User: How does a small protein grip a surface made of exposed strand backbone, nonpolar side chains and a few charges? The target is a peptidase inhibitor from Streptomyces, and the binder is a 66-residue minibinder.

Target: MNLRRKIAVTVSALAMTVGGGILTAPPAAADEPCGSNKLCLYRSTLYRTMEFSTGSVNDCWMSSAYNLTDPYAGIMSYRNNLGVKATLWYYGSGAEHAPSSWIGPVVSIAPGGASSNTTGGDAVFNFSTKICTGSQKPWVF

Starting binder: MSEEEKFREAKIKAIRKLSPLIEDSDDSIILKFSMEGDYFIAKITINSGGPIEYTYKYKIDELLKQ

Backbone model:
Amino acid sequence: MNLRRKIAVTVSALAMTVGGGILTAPPAAADEPCGSNKLCLYRSTLYRTMEFSTGSVNDCWMSSAYNLTDPYAGIMSYRNNLGVKATLWYYGSGAEHAPSSWIGPVVSIAPGGASSNTTGGDAVFNFSTKICTGSQKPWVF
Amino acid sequence: MSEEEKFREAKIKAIRKLSPLIEDSDDSIILKFSMEGDYFIAKITINSGGPIEYTYKYKIDELLKQ
């Protein structure tokens, strides 16, 4: 049995169904599903507080435009339902169109990749400057 | 240079050494950083076939000279 494959599928499904049966909290605590063929980035753990979703497979976005840059709670969970990878990048200094001005990628999320809790991954999820999909680079306008 | 500035500069230099591995991979890859005494620690988690973690230790003074 491939434990990795079973863990990834089972944990996500079971965690969400059990939570629904004992709900005493307002709906804001509920999982926000990620659509098919979307990248979804969440401000809370357990796929809550979705701040960014895209179906675009070759583009970049500023993390700060979507409330995803915070020293304590940036991207706290994610699902990549796209058919392409997603990457996170820091801006260093210099001209934004120059490759040397960008630092990264510091995260790559393969297609189908998900995490319910990024806090064990440290600050790389708190301070990214751009989110990119596919092979797009943060210095391309 | 303050301790915070050393950590930030060491992180930038370590990312520049390691990011080509991330960019060229088809796997999910996450960098994690910490400091331990005189060392800057970078851990790479690769999730191909099950989680694999590599640890890179850099002596901070040597890393900052690069």
């Amino acid at each position: 049995m491939n434990l990795r494959r079973k863990i990834a599928v089972t944990v996500s499904a079971l965690a969400m169904t059990v939570g629904g049966g004992i709900l005493t909290a307002p709906p804001a605590a509920a999982d926000e599903p990620c659509g098919s063929n979307k990248l979804c980035l969440y401000r809370s753990t357990l796929y809550r507080t979705m701040e960014f979703s895209t179906g675009s497979v070759n583009d970049c976005w500023m993390s700060s435009a979507y409330n995803l840059t915070d020293p304590y709670a940036g991207i706290m969970s994610y699902r990549n339902n796209l058919g392409v990878k997603a990457t996170l990048w820091y801006y260093g200094s210099g001209a934004e169109h120059a490759p040397s001005s960008w630092i990264g990628p510091v995260v790559s999320i393969a297609p189908g990749g998900a995490s319910s809790n990024t806090t064990g991954g440290d600050a790389v999820f708190n301070f990214s400057t751009k989110i990119c999909t596919g092979s797009q680079k943060p210095w391309v306008f | 240079m303050s301790e915070e500035e050393k950590f930030r500069e060491a992180k930038i230099k370590a990312i520049r050494k390691l990011s080509p591995l991330i960019e060229d991979s088809d796997d999910s890859i996450i960098l994690k950083f910490s400091m331990e005494g005189d060392y800057f620690i970078a851990k790479i988690t690769i999730n191909s076939g099950g989680p694999i973690e590599y640890t890179y230790k850099y002596k901070i003074d040597e890393l900052l000279k690069q």

Advisor: It has to replace the water around that surface with suitable partners. Here the binder's first strand pairs with the target's backbone at Val106 and Ser108, while its first helix lies across Tyr90 and the stretch from Ile103 to Ser108. All structures and binding changes here are computed, and none has been checked by experiment. Each design mutates the template, the best binder up to that point.

User: What happens when the binder's Glu23 goes to Ile?

Advisor: The predicted effect is negative, and the template stays. Glu23, in the first helix, forms a salt bridge with the target's Lys137, touches Pro105 and hydrogen-bonds through its backbone to Lys85. The mutant cannot be placed reliably, but an uncharged side chain probably suits these lysines poorly.

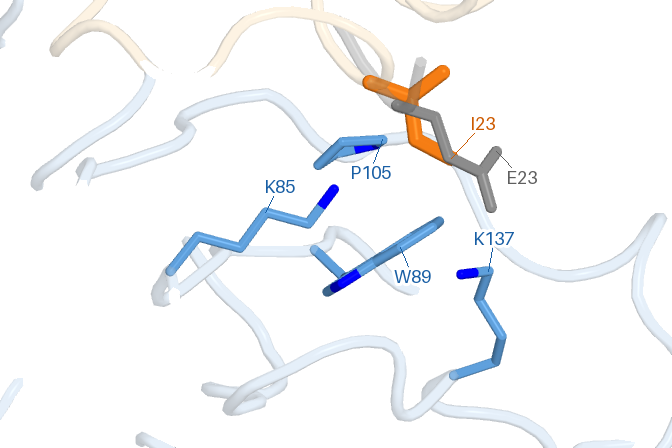
Glu23 to Ile near Lys85, Pro105 and Lys137, with the old side chain gray, the new one orange and target residues blue. Each close-up shows one of several predicted models, with close polar atoms joined by dashes; the text follows the consensus of the predictions, so the two can differ.

User: And Ser28 to Thr?

Advisor: Computed binding goes up, so this becomes the template. Both versions of this loop residue hydrogen-bond to the backbone of the target's Ala110, but threonine also rests against Ile109. Its extra methyl group likely adds nonpolar contact without sacrificing the hydroxyl.

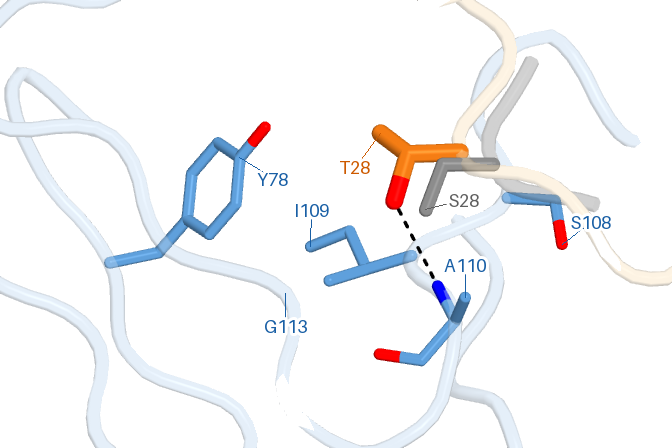
Ser28 to Thr beside the target's Ile109 and Ala110.

User: What about Ile22 to Phe, with Thr28 back to Ser?

Advisor: The modelled interaction gets much weaker, and neither is kept. Helix residue Ile22 sits against the target's Pro105, Val106 and Ser108, where a ring may not fit. Serine also lacks the methyl that reached Ile109. With no dependable model of the complex, the causes are hard to separate.

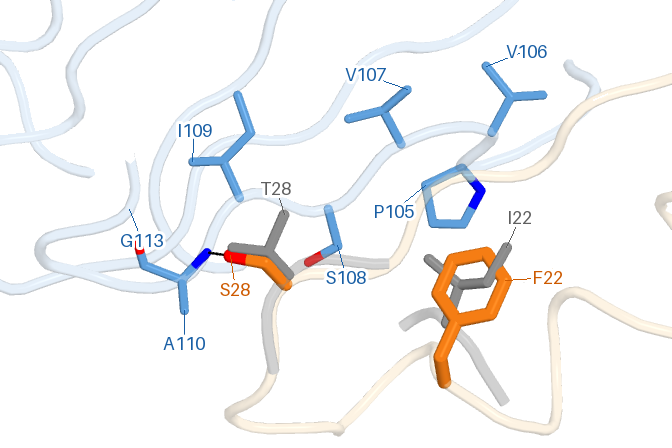
Ile22 to Phe and Thr28 to Ser along the target's Pro105 to Ala110.

User: Ile22 to Trp alone?

Advisor: This is predicted to diminish binding sharply, so Ile22 stays. No trustworthy arrangement emerges. Since this mutation stands alone, it suggests that the space over the target's Pro105 and Ser108 is too tight for a large aromatic group.

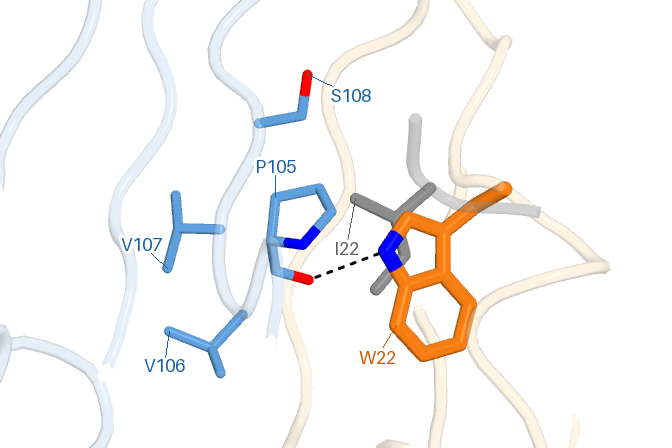
Ile22 to Trp by the target's Pro105, Val106 and Ser108.

User: How about Arg8 to Ala with Leu31 to Asn?

Advisor: Computed binding drops steeply, and both are discarded. Arg8, in the first helix, has no lasting contact with the target. Strand residue Leu31 pairs its backbone with the target's Val106 and lays its side chain against that valine. The mutant's position is uncertain, but a polar amide in this greasy spot is the likelier culprit.

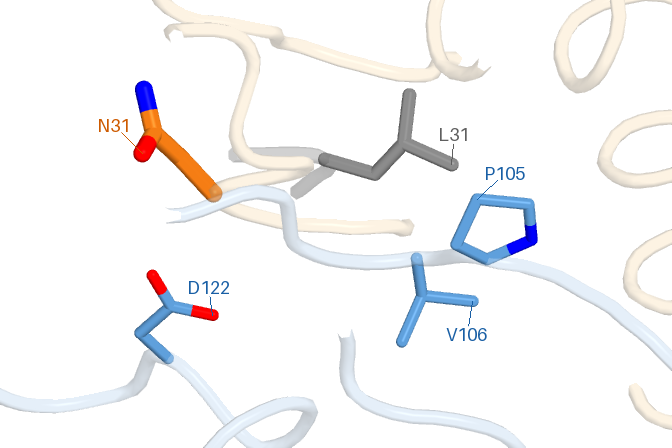
Leu31 to Asn, laid onto the earlier design's pose, near the target's Pro105 and Val106.

User: Ser19 to Ile together with Lys32 to His?

Advisor: The predicted effect is strongly negative, leaving the template unchanged. Helix residue Ser19 hydrogen-bonds to the backbone of the target's Gly104 and nestles against Pro105, while strand residue Lys32 touches Asp122. Isoleucine is bulkier and has no hydroxyl, which could explain the loss, but the binder has no clear placement and histidine may contribute.

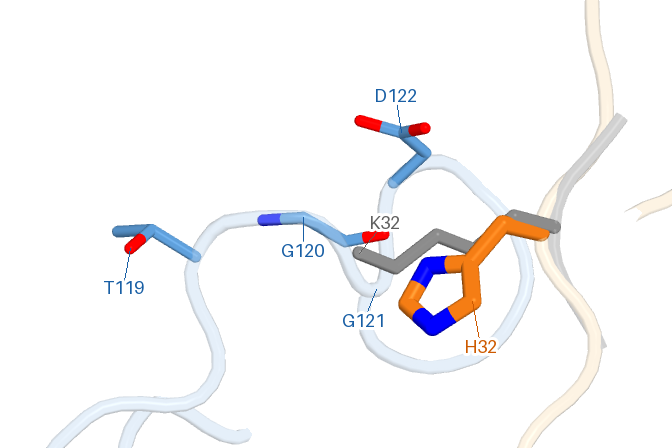
Lys32 to His near the target's Gly121 and Asp122.

User: What does Lys32 to Tyr do?

Advisor: The modelled interaction gets weaker, so lysine remains. Tyrosine touches the target's Asp122 just as lysine does, and the contacts do not explain the decline.

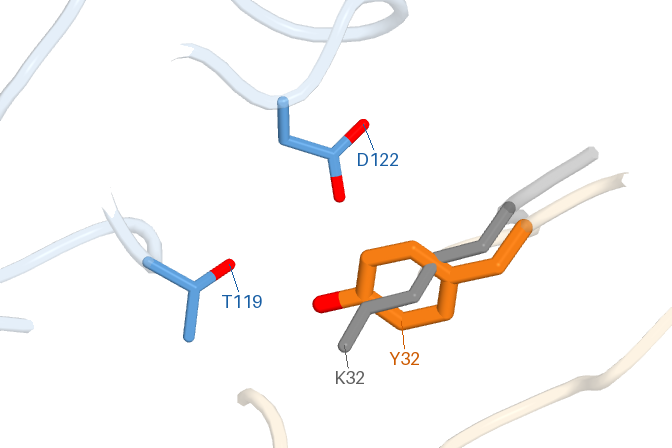
Lys32 to Tyr beside the target's Thr119 and Asp122.

User: And Lys32 to Asn?

Advisor: Computed binding is essentially unchanged, and the template stays. Asparagine trades the contact with the target's Asp122 for a hydrogen bond to the backbone of Gly121. A positive charge therefore seems unnecessary here.

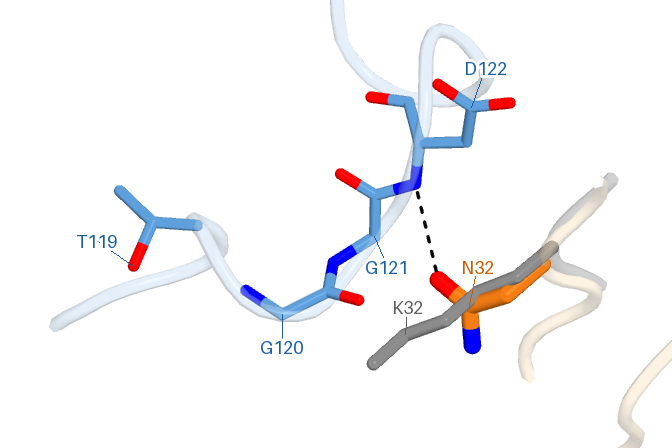
Lys32 to Asn by the target's Gly121 and Asp122.

User: What about Ile15 to Leu plus Ile29 to Val?

Advisor: The pair is predicted to diminish binding and is dropped. Helix residue Ile15 touches the target's Tyr90, Ile103 and Val106, but leucine, branching farther out, misses Tyr90. Strand position 29 keeps its backbone bond to the target's Ser108. That points toward Leu15, without isolating it.

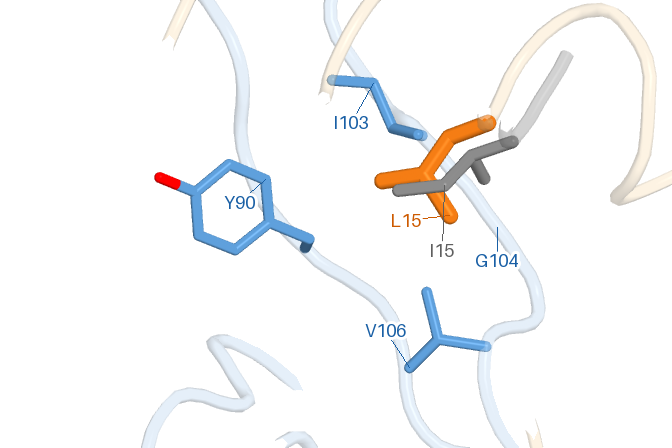
Ile15 to Leu among the target's Tyr90, Ile103 and Val106.

User: Glu23 to Asp with Asp27 to Gly?

Advisor: Computed binding goes down, so neither carries forward. Asp23 keeps glutamate's contacts and even adds a salt bridge to the target's Lys85. Loop position 27 only grazes the target's Ser108 and Ala110 either way. However, the binder's Ile15 loses Tyr90, so the shorter acid or the more flexible loop may shift the helix.

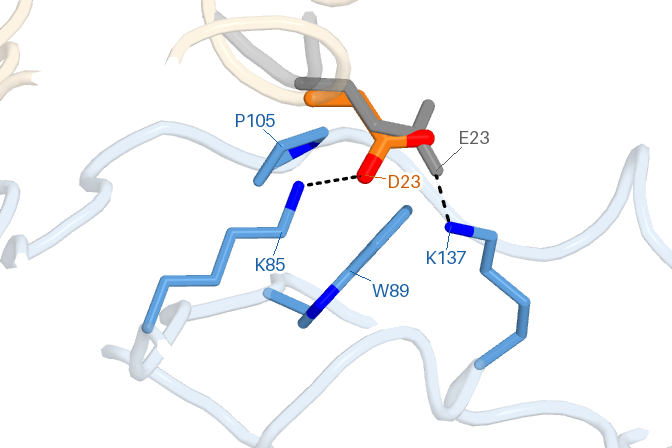
Glu23 to Asp near the target's Lys85 and Lys137.

User: Ser19 to Trp and Asp24 to Ile?

Advisor: The modelled interaction becomes far weaker, and both are rejected. Asp24, in the first helix, merely brushes the target's Lys85, whereas Ser19 lies close against Gly104 and Pro105. No reliable complex is predicted. Crowding at position 19 would fit both this design and the one with Ile19, though each carries a second mutation.

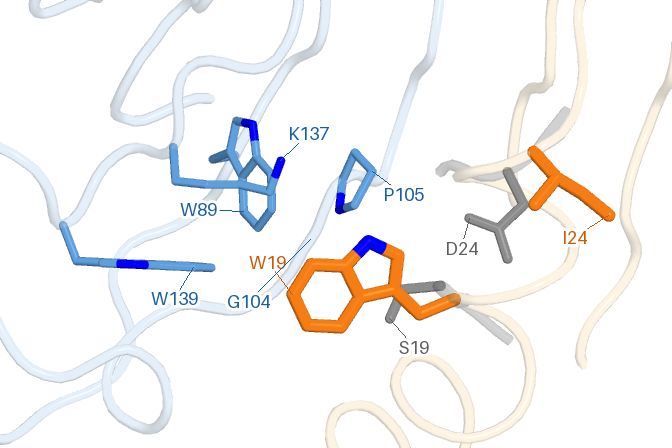
Ser19 to Trp and Asp24 to Ile near the target's Gly104, Pro105 and Lys137.

User: What happens with Leu31 to Gln?

Advisor: The predicted effect is large and negative, so leucine stays. The binder no longer settles convincingly on the target. Glutamine could in principle make the same backbone bond to the target's Val106, so the likely problem is an amide replacing a nonpolar side chain, as with Asn31.

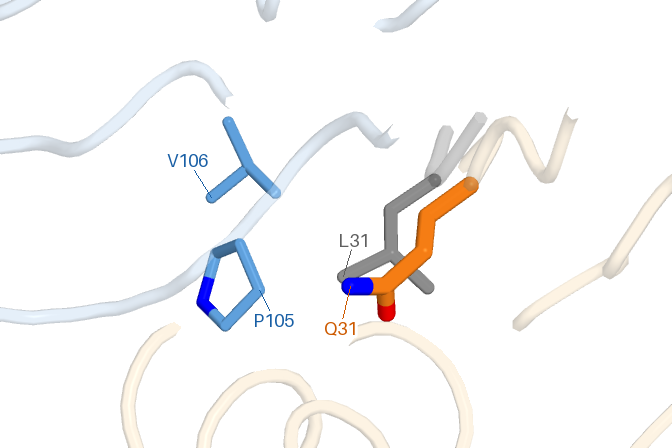
Leu31 to Gln beside the target's Pro105 and Val106.

User: And Glu4 to Lys with Ile22 to Val?

Advisor: This is predicted to boost binding, and both join the template. Position 4, early in the first helix, stays clear of the target. Val22 keeps the target's Pro105 and Ser108 and touches Val107 instead of Val106. A smaller side chain may seat better, consistent with the aromatic results, but the charge reversal could also matter.

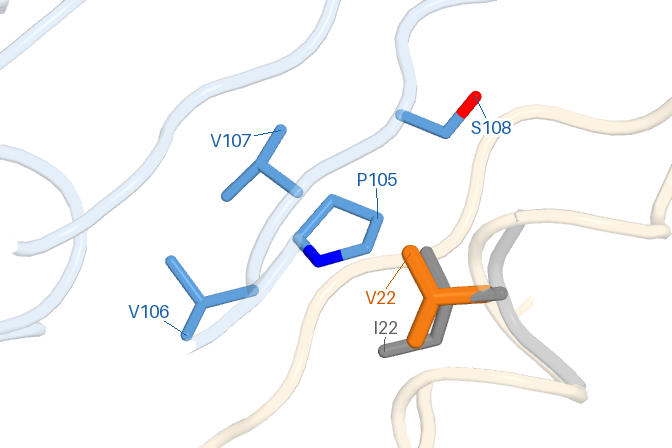
Ile22 to Val against the target's Pro105, Val107 and Ser108.

User: Ile29 to Val again, now with Leu64 to Ile?

Advisor: The modelled interaction gets stronger, making this the template. Val29 retains the backbone bond to the target's Ser108, and position 64, in the second helix, is off the interface, so the contacts leave the gain unexplained. Val29 appears acceptable, which adds to the suspicion that Leu15 caused the earlier loss.

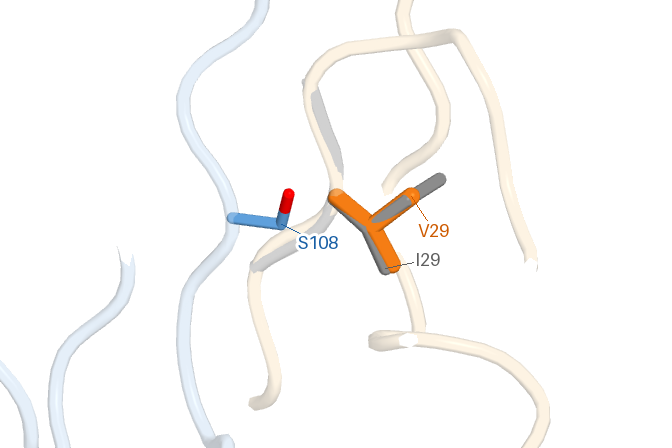
Ile29 to Val next to the target's Ser108.

User: How about Thr45 to Ile and Ile60 to Thr?

Advisor: Computed binding falls a long way, and the template holds. Neither original residue engages the target, and Ile45, in the second strand, only skims the target's Gly120. Those contacts cannot account for the drop. Polar Thr60 in the second helix might unsettle the binder's own fold, but that is a guess.

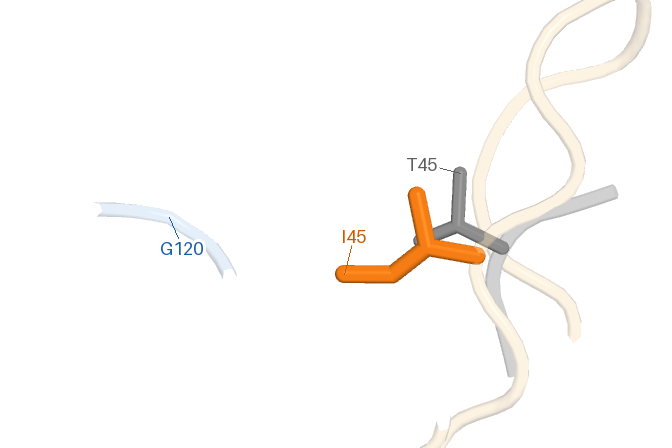
Thr45 to Ile near the target's Gly120.

User: Asp24 to Glu?

Advisor: The predicted effect is neutral, and aspartate is retained. In this template neither acid makes a persistent contact with the target, so extra length probably has little to act on.

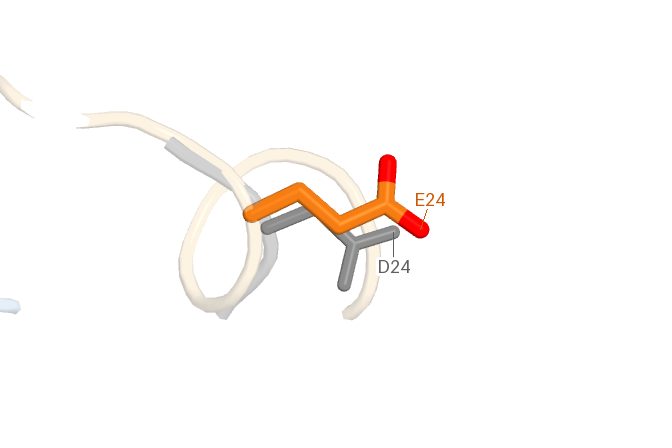
Asp24 to Glu, with no target residue close enough to draw.

User: Lys32 to Glu with Pro51 to Thr?

Advisor: The modelled interaction stays about level, and neither is adopted. Glu32 gives up the contact with the target's Asp122, while position 51, in the third strand, stays away from the target. Unless the mutations offset each other, that contact is worth little.

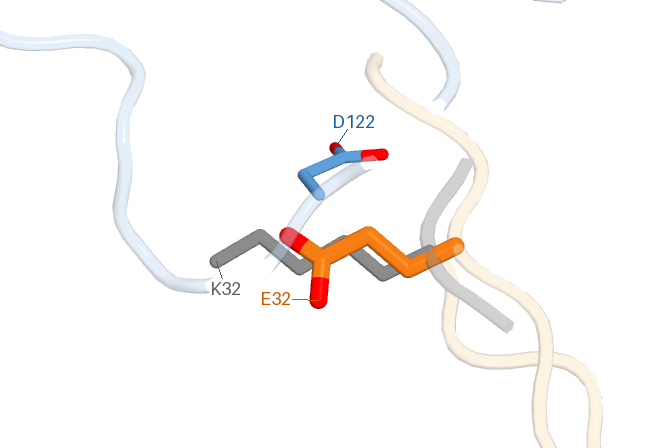
Lys32 to Glu near the target's Asp122.

User: And Leu31 to Trp?

Advisor: Computed binding goes down, so Leu31 remains. Tryptophan keeps both the backbone bond and the side-chain contact with the target's Val106. But the binder's Ile15 loses Tyr90 and Val106, and its Ser19 loses the hydrogen bond to Gly104. The large ring seems to push the helix out of place.

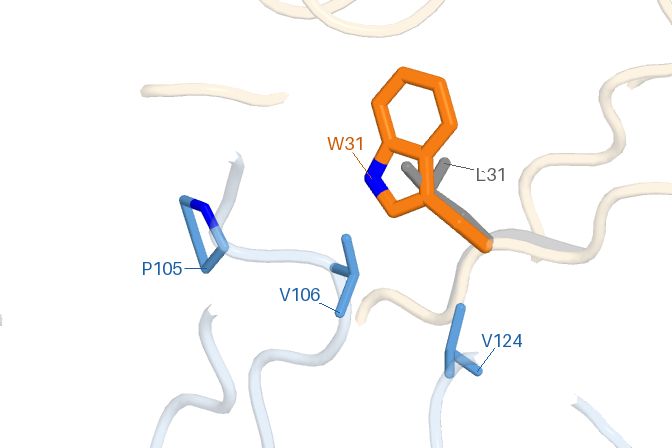
Leu31 to Trp near the target's Pro105, Val106 and Val124.

User: Which design comes out best overall?

Advisor: The one combining Glu4 to Lys, Ile22 to Val, Ser28 to Thr, Ile29 to Val and Leu64 to Ile. Its predicted binding is much stronger than the starting binder's, and its interface is modelled with confidence.

Final binder: MSEKEKFREAKIKAIRKLSPLVEDSDDTVILKFSMEGDYFIAKITINSGGPIEYTYKYKIDELIKQ

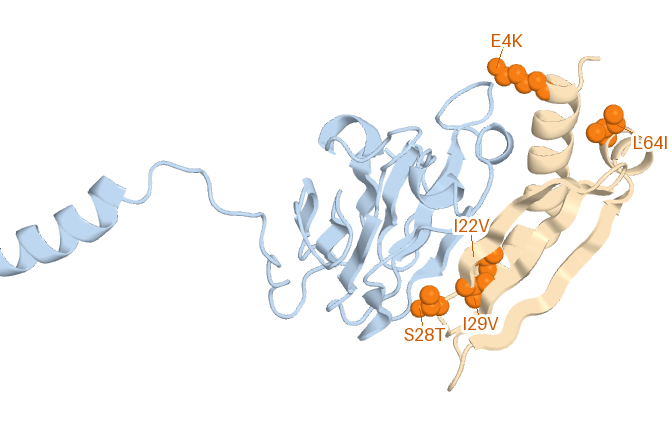
The final complex, with the target pale blue, the binder pale orange and side chains that differ from the start as orange spheres.

User: So what does this target want from a binder?

Advisor: The predictions favor a strand and a helix fitted closely together over the target's Ile103 to Ala110. On the binder's strand, positions 29 and 31 pair with the backbone of the target's Ser108 and Val106. Position 31 suits a medium nonpolar side chain such as leucine, and Ile30 and Phe33 extend the contact to the target's Phe125 and Val124. In the preceding loop, Thr28 offers both a hydrogen bond and nonpolar contact.

On the binder's helix, the favored pattern is Ile15 reaching the target's Tyr90, a small hydroxyl at 19 for Gly104, a compact aliphatic residue at 22, and Glu23 facing Lys137. Ile12 and Arg16 also make contact but are untested. Position 32 accepts several polar residues, and position 24 takes either acid.

The predictions argue against aromatic rings at 22, amides or tryptophan at 31, isoleucine at 23 and tyrosine at 32. Less certainly, they disfavor bulk at 19 and mutations that pull Ile15 away from the target's Tyr90.